Reading a nanobody interface on a glycerol uptake antiterminator

The binder covers a patch of short helices and loops on the glycerol uptake operon antiterminator regulatory protein from Bacillaceae. Methionines and leucines lie here among serines, with a lysine-rich loop alongside. All structures and binding outcomes described here come from computation, not measurement.

The target sequence is: MTIESILSVNRIIAASQLKDIEIAEKSLCSAIILMNAKLSELMHLQKVKKPLFIHIDLLKGLKNDKDGIASLKSMIHPTGIVTTKGNLIEAAKKEGLLTIQRIFLIDTNSLKTAIQNIKDNRPDAIEVMPGIAPSIVKTLKQELDIPIILAGLISTKEVMLQAFDAGAEAVSLSNQLLWSETPKVGIKTI

The starting nanobody is: QVQLVESGGGSVQPGGSLRLSCVVSGYTVSGLSFGWFRQVPGKGLEWVSGINGRDGRTYYADSVKGRFTISQDNAKNTVYLQMNSLKPEDTAMYYCAATRREPGYTIIKAYWGKGTQVTVSS

Computed backbone of the complex, before any changes:
């Protein structure tokens, strides 16, 4: 299973709290990013079929190191992880998990640093948080050959469509009303 | 129905050893992933160690590495936690937990034992 195959199902990823995971599972979203939980709570999940990504920076009851990643794979066996931490990308890849590196872009200096960090860590995709102009997505696409997921403050269909127009392969969003949307699947020709 | 029954808890002095057992009925240990968890009164549940029953891969929290060993015996359908060099900080209720998976699902169901008390005091 690859990030590209997941995004071919739908370009919307459900950014879900644990309490809403049944709604996310039944939605048209291509995958679930679980934004918060305790490890013990994850042990109570049942019949999650959608690709499941755990945001490990926010996961409680687990150390943010290579043994924490291995324990997550052993007990939960998620599709992949989301993290801001480059060392955890490498650990997760060694465990055979898909990797989404989350980045926060505030200014042009942080952009250059983020690009180099991503080139060093080689995640399967990046998730870019809000506060950037659409031109930043174009710059990322020029510098990096990996899927871009836009996240944060995507509250309307119009904002979502603007993210796709800017070149993002998918969006990650928590507005459940948008979880029923099926924007046209595809990757723009380079 | 899958059941997990822990045993082997008790009281020991610092530096002592205990061996916890988790006997599984209703399913084969080789089809499950296991974790030992512990809880001190007034605190949250802490993961201690894990074993994948299918491939035998083991995992440990930093606080127990080098002192605790998790293992399985498929013939007895049992998972063990050997605890050596015990410290007062290891005092807790210890629970065995297991997860079952089917192809195409992240997790189908989890099962918990009732726990066994471990007390380390001088």
């Amino acid at each position: 299973m690859t990030i590209e195959s997941i995004l071919s199902v739908n370009r919307i990823i459900a950014a879900s709290q644990l309490k809403d995971i049944e709604i996310a599972e039944k939605s048209l979203c291509s995958a679930i990013i679980l934004m918060n939980a305790k490890l013990s709570e994850l042990m109570h999940l049942q019949k999650v079929k959608k690709p499941l990504f755990i945001h490990i920076d926010l996961l409680k009851g687990l150390k943010n190191d290579k043994d924490g990643i291995a324990s997550l794979k052993s007990m939960i066996h998620p599709t992949g992880i989301v993290t801001t931490k480059g060392n955890l990308i490498e650990a997760a890849k060694k465990e055979g998990l898909l990797t989404i590196q989350r980045i926060f872009l505030i200014d042009t200096n942080s952009l250059k640093t983020a690009i180099q960090n991503i080139k060093d860590n080689r995640p399967d995709a990046i998730e870019v948080m809000p506060g950037i102009a659409p031109s930043i997505v174009k710059t990322l696409k020029q510098e990096l050959d990996i899927p871009i997921i836009l996240a944060g403050l995507i509250s309307t269909k119009e904002v979502m469509l603007q993210a796709f127009d800017a070149g993002a392969e998918a969006v990650s969003l928590s507005n459940q009303l948008l979880w029923s949307e099926t924007p046209k699947v595809g990757i723009k020709t380079i | 129905q899958v059941q997990l029954v822990e045993s082997g808890g008790g009281s020991v002095q610092p530096g002592g050893s205990l061996r916890l057992s988790c006997v599984v009925s209703g399913y084969t240990v080789s089809g499950l992933s296991f974790g030992w968890f512990r809880q001190v009164p007034g605190k949250g549940l802490e993961w201690v160690s894990g074993i994948n029953g299918r491939d035998g891969r083991t995992y440990y929290a930093d606080s127990v590495k080098g002192r605790f060993t998790i293992s399985q015996d498929n013939a007895k359908n049992t998972v063990y936690l050997q605890m050596n060099s015990l410290k007062p900080e290891d005092t807790a209720m210890y629970y065995c937990a297991a997860t079952r998976r089917e192809p195409g699902y992240t997790i189908i169901k989890a099962y918990w034992g009732k726990g066994t008390q471990v007390t380390v005091s001088s």

Numbering runs sequentially along each chain, without an antibody numbering scheme. Replacements are always in the binder, and each variant is compared with the parent sequence, the best design up to that point.

Does R57S/Y59V damage predicted binding to the target? It does; binding suffers. In the binder's CDR2 loop, Arg57 forms a salt bridge with target Glu95, and Tyr59 rests against Ala70 and Ser74 on a target helix. Serine has no charge and valine much less reach, so either could explain why the variant cannot be placed reliably.

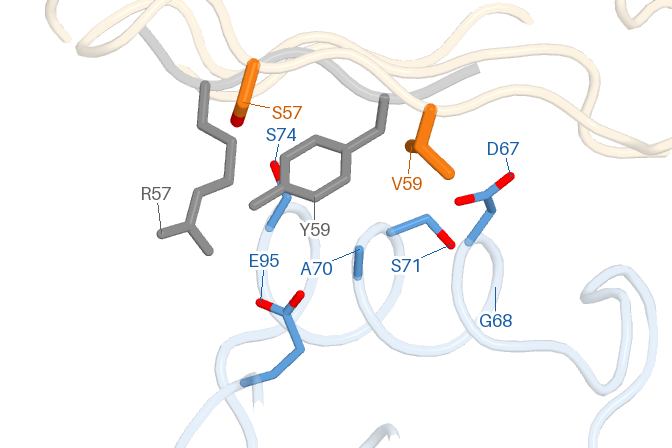
Y59V and R57S near target Ala70, Ser74 and Glu95, with old side chains in gray, new ones in orange and target residues in blue. Each close-up shows one of several predicted models, with close polar atoms joined by dashes; a bond that most other predictions lack is treated as absent in the text.

Is the interaction likely to be reinforced by Y59L/A97L? No, it is likely undermined. Leucine keeps position 59 hydrophobic but lacks a flat ring to lay over target Ala70 and Ser74. In CDR3, Ala97 only grazes target Met43 and Met75, yet may have no room to grow. The model finds no dependable arrangement, and either replacement could be responsible.

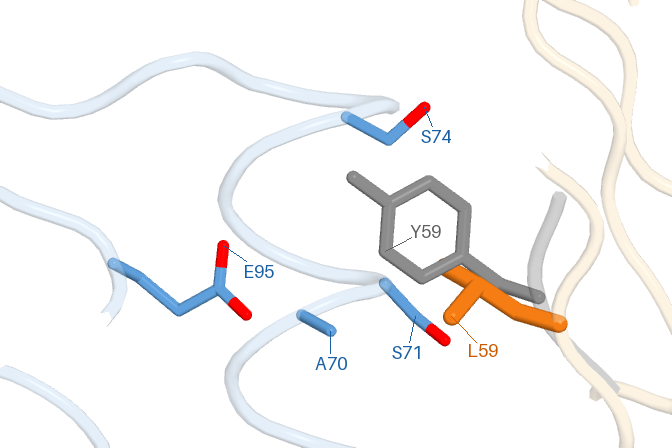
Y59L near target Ala70, Ser71, Ser74 and Glu95.

Is the Y59G variant predicted to bind more strongly? No, it appears to bind more weakly, with its position on the target uncertain. This lone replacement removes the side chain covering target Ala70 and Ser74 and loosens the backbone, suggesting that the helix needs that cover.

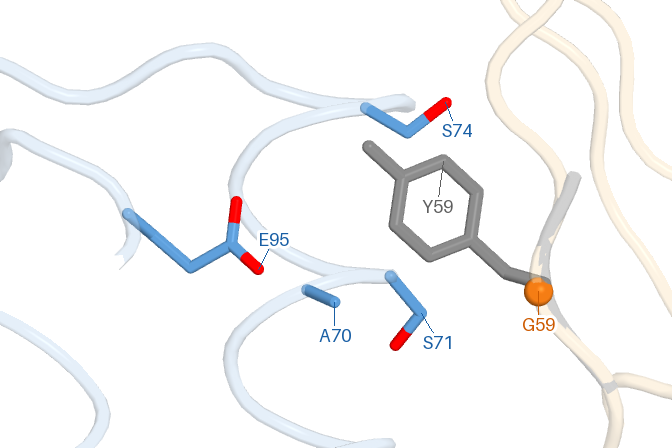
Y59G, overlaid on the parent's pose, near target Ala70, Ser71, Ser74 and Glu95.

Would you expect N52D/I108F to improve, impair or maintain binding? It likely improves it greatly. In CDR2, Asn52 has no lasting target contact, while Asp52 just reaches target Ser74. In CDR3, Ile108 brushes target Leu45, whereas Phe108 makes a backbone-to-backbone hydrogen bond with target Lys47. Since that bond does not use the ring, the loop may simply sit better. These modest contacts do not fully explain the gain or divide the credit. The pair joins the parent sequence.

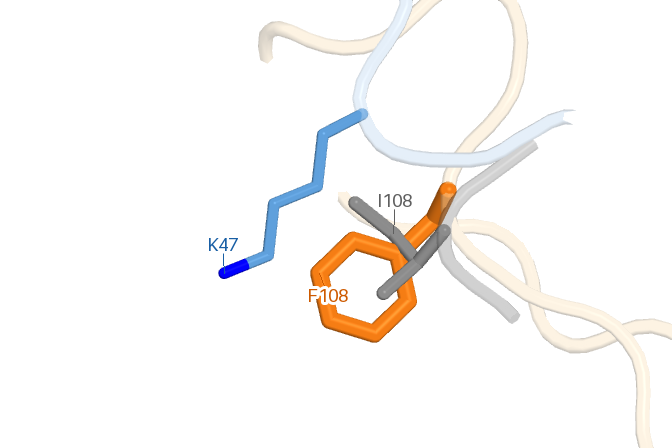
I108F beside target Lys47.

True or false: with Y59A/R101Q/K109H, the binder is predicted to bind less well than its parent? True, far less well, and no clear binding position emerges. Alanine removes the ring that now spans target Ala70, Ser71 and Ser74. In CDR3, Arg101 touches and hydrogen-bonds to target His77, which the shorter glutamine may not reach, while Lys109 only skims target Gln46. The result with glycine makes position 59 a suspect, though all three may contribute.

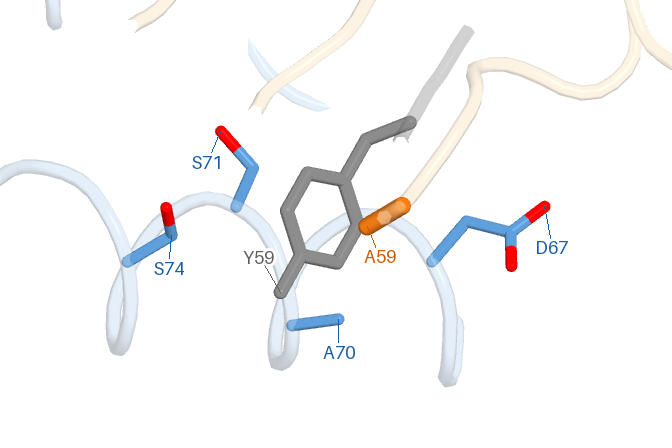
Y59A near target Asp67, Ala70, Ser71 and Ser74.

Does F108I/A110F weaken or strengthen predicted binding? It weakens it sharply, leaving the complex ill-defined. Position 108, whose backbone bonds to target Lys47, reverts to isoleucine, possibly undoing part of the earlier gain. Nearby in CDR3, Ala110 sits against target Met43, where a phenyl ring may be too bulky.

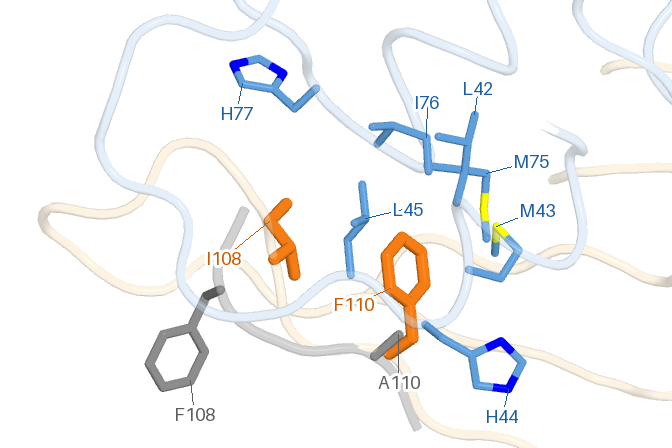
A110F and F108I near target Met43, Leu45, Met75 and Ile76.

Is R57F/Y59N expected to harm binding? It is; binding suffers badly, and the model cannot settle on a placement. Phenylalanine cannot replace the salt bridge from Arg57 to target Glu95, and asparagine offers a small polar group where Tyr59 covers target Ala70, Ser71 and Ser74. A ring at 57 apparently does not make up for these changes.

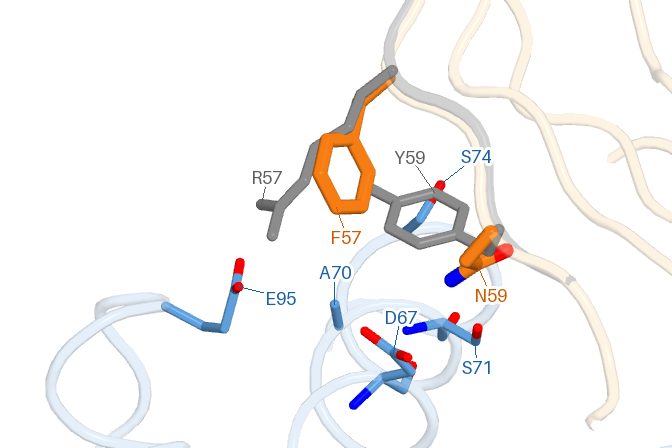
Y59N and R57F, overlaid on the parent's pose, near target Ala70, Ser71, Ser74 and Glu95.

Is I107S likely to reinforce the interaction? No, it is likely to undermine it severely. Ile107 in CDR3 nestles among target Leu45, Val48, Leu52 and Ile76, while its backbone hydrogen-bonds to those of target Lys47 and Val48. With serine, no trustworthy fit is found. A small polar side chain probably leaves this hydrophobic pocket unfilled and the backbone poorly anchored.

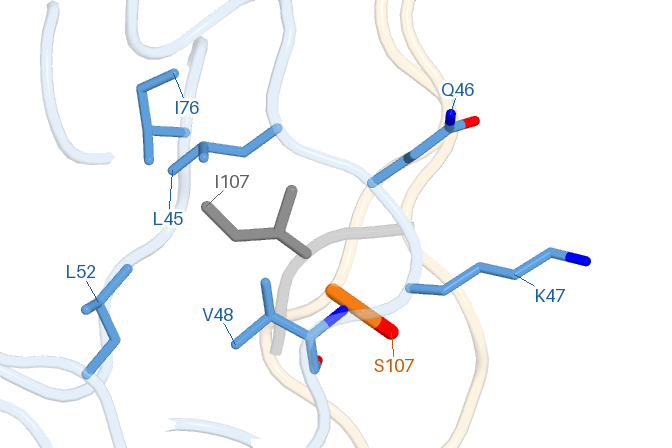
I107S, overlaid on the parent's pose, among target Leu45, Val48, Leu52 and Ile76.

Is the T106E variant predicted to hold the target more tightly? No, it appears much weaker, with no well-defined docking. Thr106 in CDR3 pairs its backbone with target Val48 and hydrogen-bonds to the backbone of target Lys49 and Lys50. Glutamate might seem suited to a lysine-rich loop, but the partners here are backbone atoms, which a short side chain with a hydroxyl probably serves better.

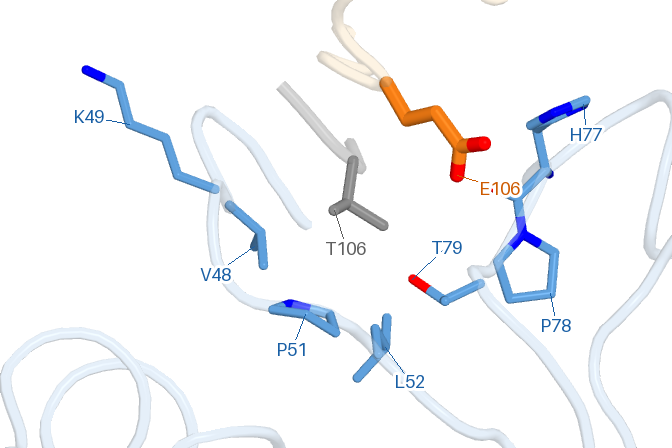
T106E, overlaid on the parent's pose, near target Val48, Lys49, Pro51 and Leu52.

Should I107Y improve, impair or maintain binding? It likely impairs it greatly. Tyr107 lies against target Gln46, giving up isoleucine's hydrophobic pocket and its backbone bonds to target Lys47 and Val48. Binder Thr106 also loses its bond to the backbone of target Lys49. Taken with serine, this suggests a pocket that wants a nonpolar group of moderate size.

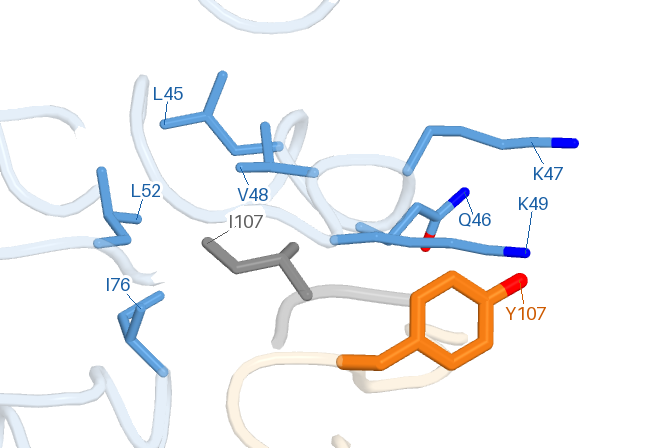
I107Y near target Leu45, Gln46, Lys47, Val48, Leu52 and Ile76.

True or false: R101H/I107R leaves the binder with poorer predicted binding than its parent? True, much poorer, and its placement becomes unreliable. Histidine may fall short of the hydrogen bond from Arg101 to target His77. Arginine at 107 brings a long, charged chain to the pocket of target Leu45, Val48, Leu52 and Ile76, a plausible cause, though not isolated here.

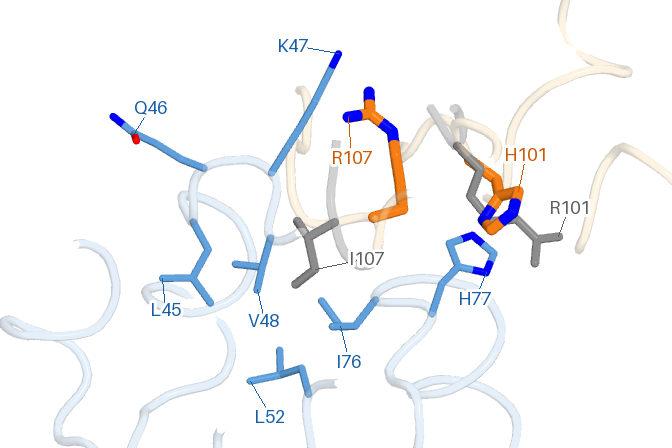
I107R and R101H near target Leu45, Val48, Leu52, Ile76 and His77.

Is S33T/F34D/F108Y expected to weaken or strengthen binding? It strengthens it in the model. In CDR1, Thr33 keeps serine's hydrogen bond to the backbone of target Ser74, adds another to that residue, and presses against target Ser74 and Met75, perhaps helped by its extra methyl. Phe34 only grazes target Met75, and Asp34 has no persistent contact.

In CDR3, Tyr108 trades the backbone bond with target Lys47 for one with Ile76, and lies against target Ile76 and His77. Contact with target Val48 passes from binder Ile107 to Thr106. No one replacement can claim the gain, and all three enter the parent sequence.

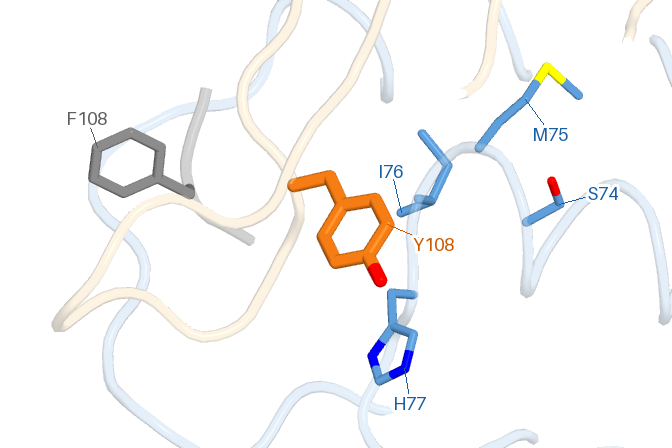
F108Y, with the old binder overlaid on the new pose, near target Ser74, Met75, Ile76 and His77.

Does D52H/R101S/I107V damage predicted binding? It does, heavily, and the model yields no convincing complex. Asp52 now touches and hydrogen-bonds to target Ser74, a fit the bulkier histidine may disturb. Arg101 has only a glancing contact with target His77 to lose. Valine is a carbon short of Ile107 and may fill the space by target Leu45 and Ile76 less well. Their effects cannot be separated.

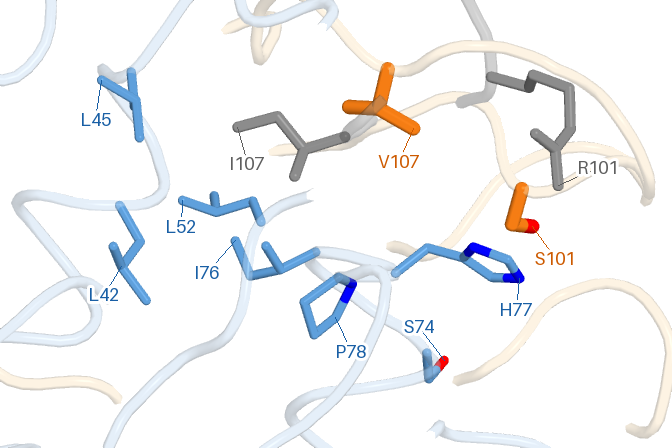
I107V and R101S, overlaid on the parent's pose, near target Leu45, Leu52, Ile76 and His77.

Is the interaction likely to be reinforced by T33P/T99S/Y108G? No, it is likely much undermined, with the binder's position left in doubt. Proline lacks the hydroxyl that Thr33 can offer target Ser74. In CDR3, Thr99 touches target Met43 and Met75 and bonds to the latter's backbone; serine keeps the hydroxyl but drops the methyl. Glycine at 108 removes the ring against target Ile76 and His77. Any of these losses could matter.

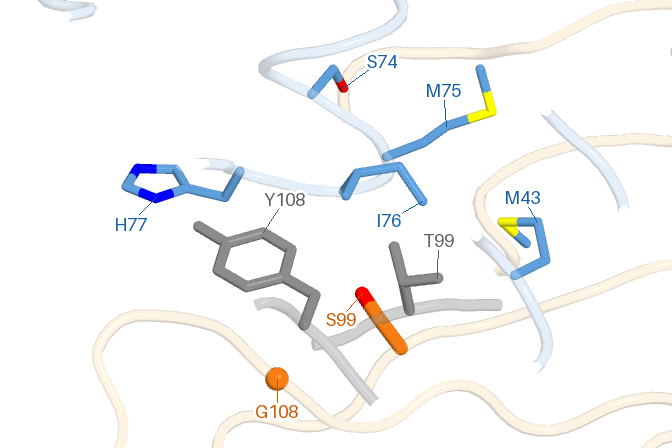
T99S and Y108G, overlaid on the parent's pose, near target Met43, Met75, Ile76 and His77.

Is the Y59F variant predicted to bind more strongly? Yes, it appears to. Phe59 covers target Ala70, Ser71 and Ser74 just as tyrosine does, suggesting that the ring matters and the hydroxyl is dispensable. Binder Tyr108 gains contact with target Ser74 and a hydrogen bond to His77, although binder Arg57 comes near the like charge of target Lys73. A subtle resettling may explain the gain, and Phe59 is kept in the parent sequence.

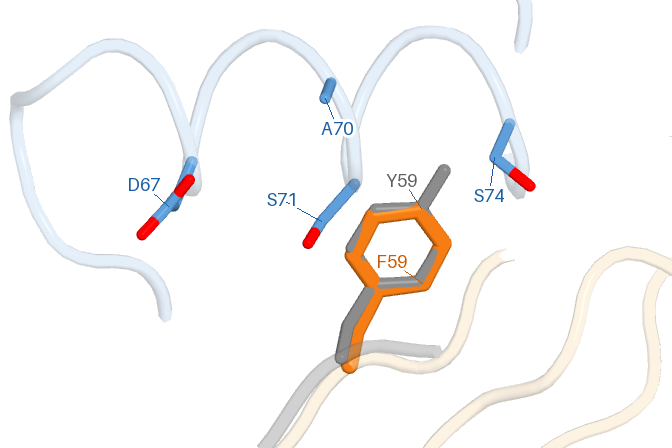
Y59F near target Asp67, Ala70, Ser71 and Ser74.

Would you expect R57S to improve, impair or maintain binding? It likely impairs it greatly, and no reliable docking remains. Serine removes the possible repulsion from target Lys73, but also the salt bridge to target Glu95. With nothing else changed, the bridge seems to be worth more than the repulsion costs.

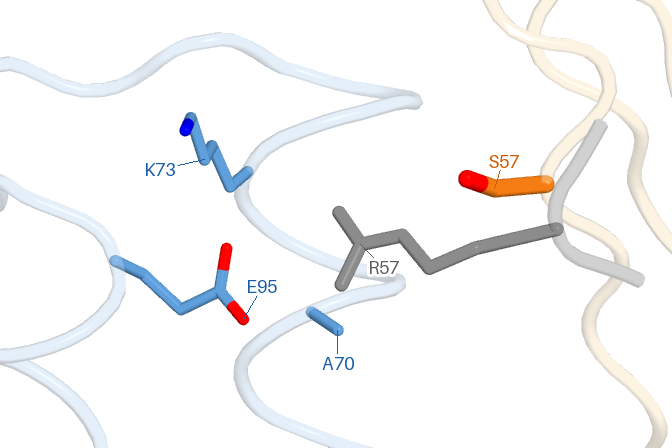
R57S near target Ala70, Lys73 and Glu95.

True or false: with T33D, predicted binding falls below that of the parent? True, far below. The binder shifts, and Asp33 merely brushes target Ile106 in place of threonine's contacts with target Ser74 and Met75. Binder Asp52 loses its hold on target Ser74, and framework Trp47 leaves target Met75. Aspartate's charge probably suits this snug site poorly, and it cannot donate a hydrogen bond to a backbone carbonyl.

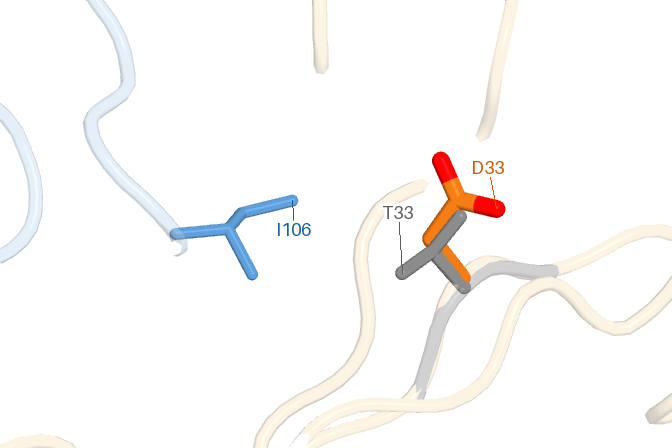
T33D, with the old binder overlaid on the new pose, near target Ile106.

The best design overall carries S33T/F34D/N52D/Y59F/I108Y. It is predicted to bind far better than the starting nanobody, with a confidently modelled interface.

Its sequence is: QVQLVESGGGSVQPGGSLRLSCVVSGYTVSGLTDGWFRQVPGKGLEWVSGIDGRDGRTFYADSVKGRFTISQDNAKNTVYLQMNSLKPEDTAMYYCAATRREPGYTIYKAYWGKGTQVTVSS

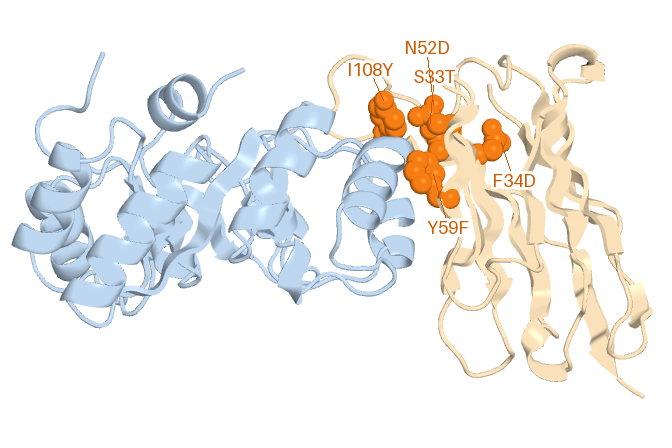
The final complex, with the target in pale blue, the binder in pale orange and side chains that differ from the start as orange spheres.

Along the target helix bearing Ala70, Ser71 and Ser74, the predictions favor an aromatic ring at binder position 59, preferably phenylalanine, and a positive charge at 57 to meet target Glu95. Binder Thr33 and Asp52 supply hydrogen bonds to target Ser74. In CDR3, the predictions favor Thr106 against the backbone of the target's lysine-rich loop and Ile107 in the pocket by target Leu45, Leu52 and Ile76. Binder Tyr108 fits along target Ile76 and His77, though its benefit is seen only alongside other replacements.

Binder Thr99 and Ala110, with framework Phe37, Trp47 and Trp112, cover the hydrophobic patch around target Leu39, Met43 and Met75, but none is tested alone. The predictions argue most clearly against losing the ring at 59 or the arginine at 57, placing an acidic side chain at 33 or 106, and putting a small polar or bulky aromatic residue at 107.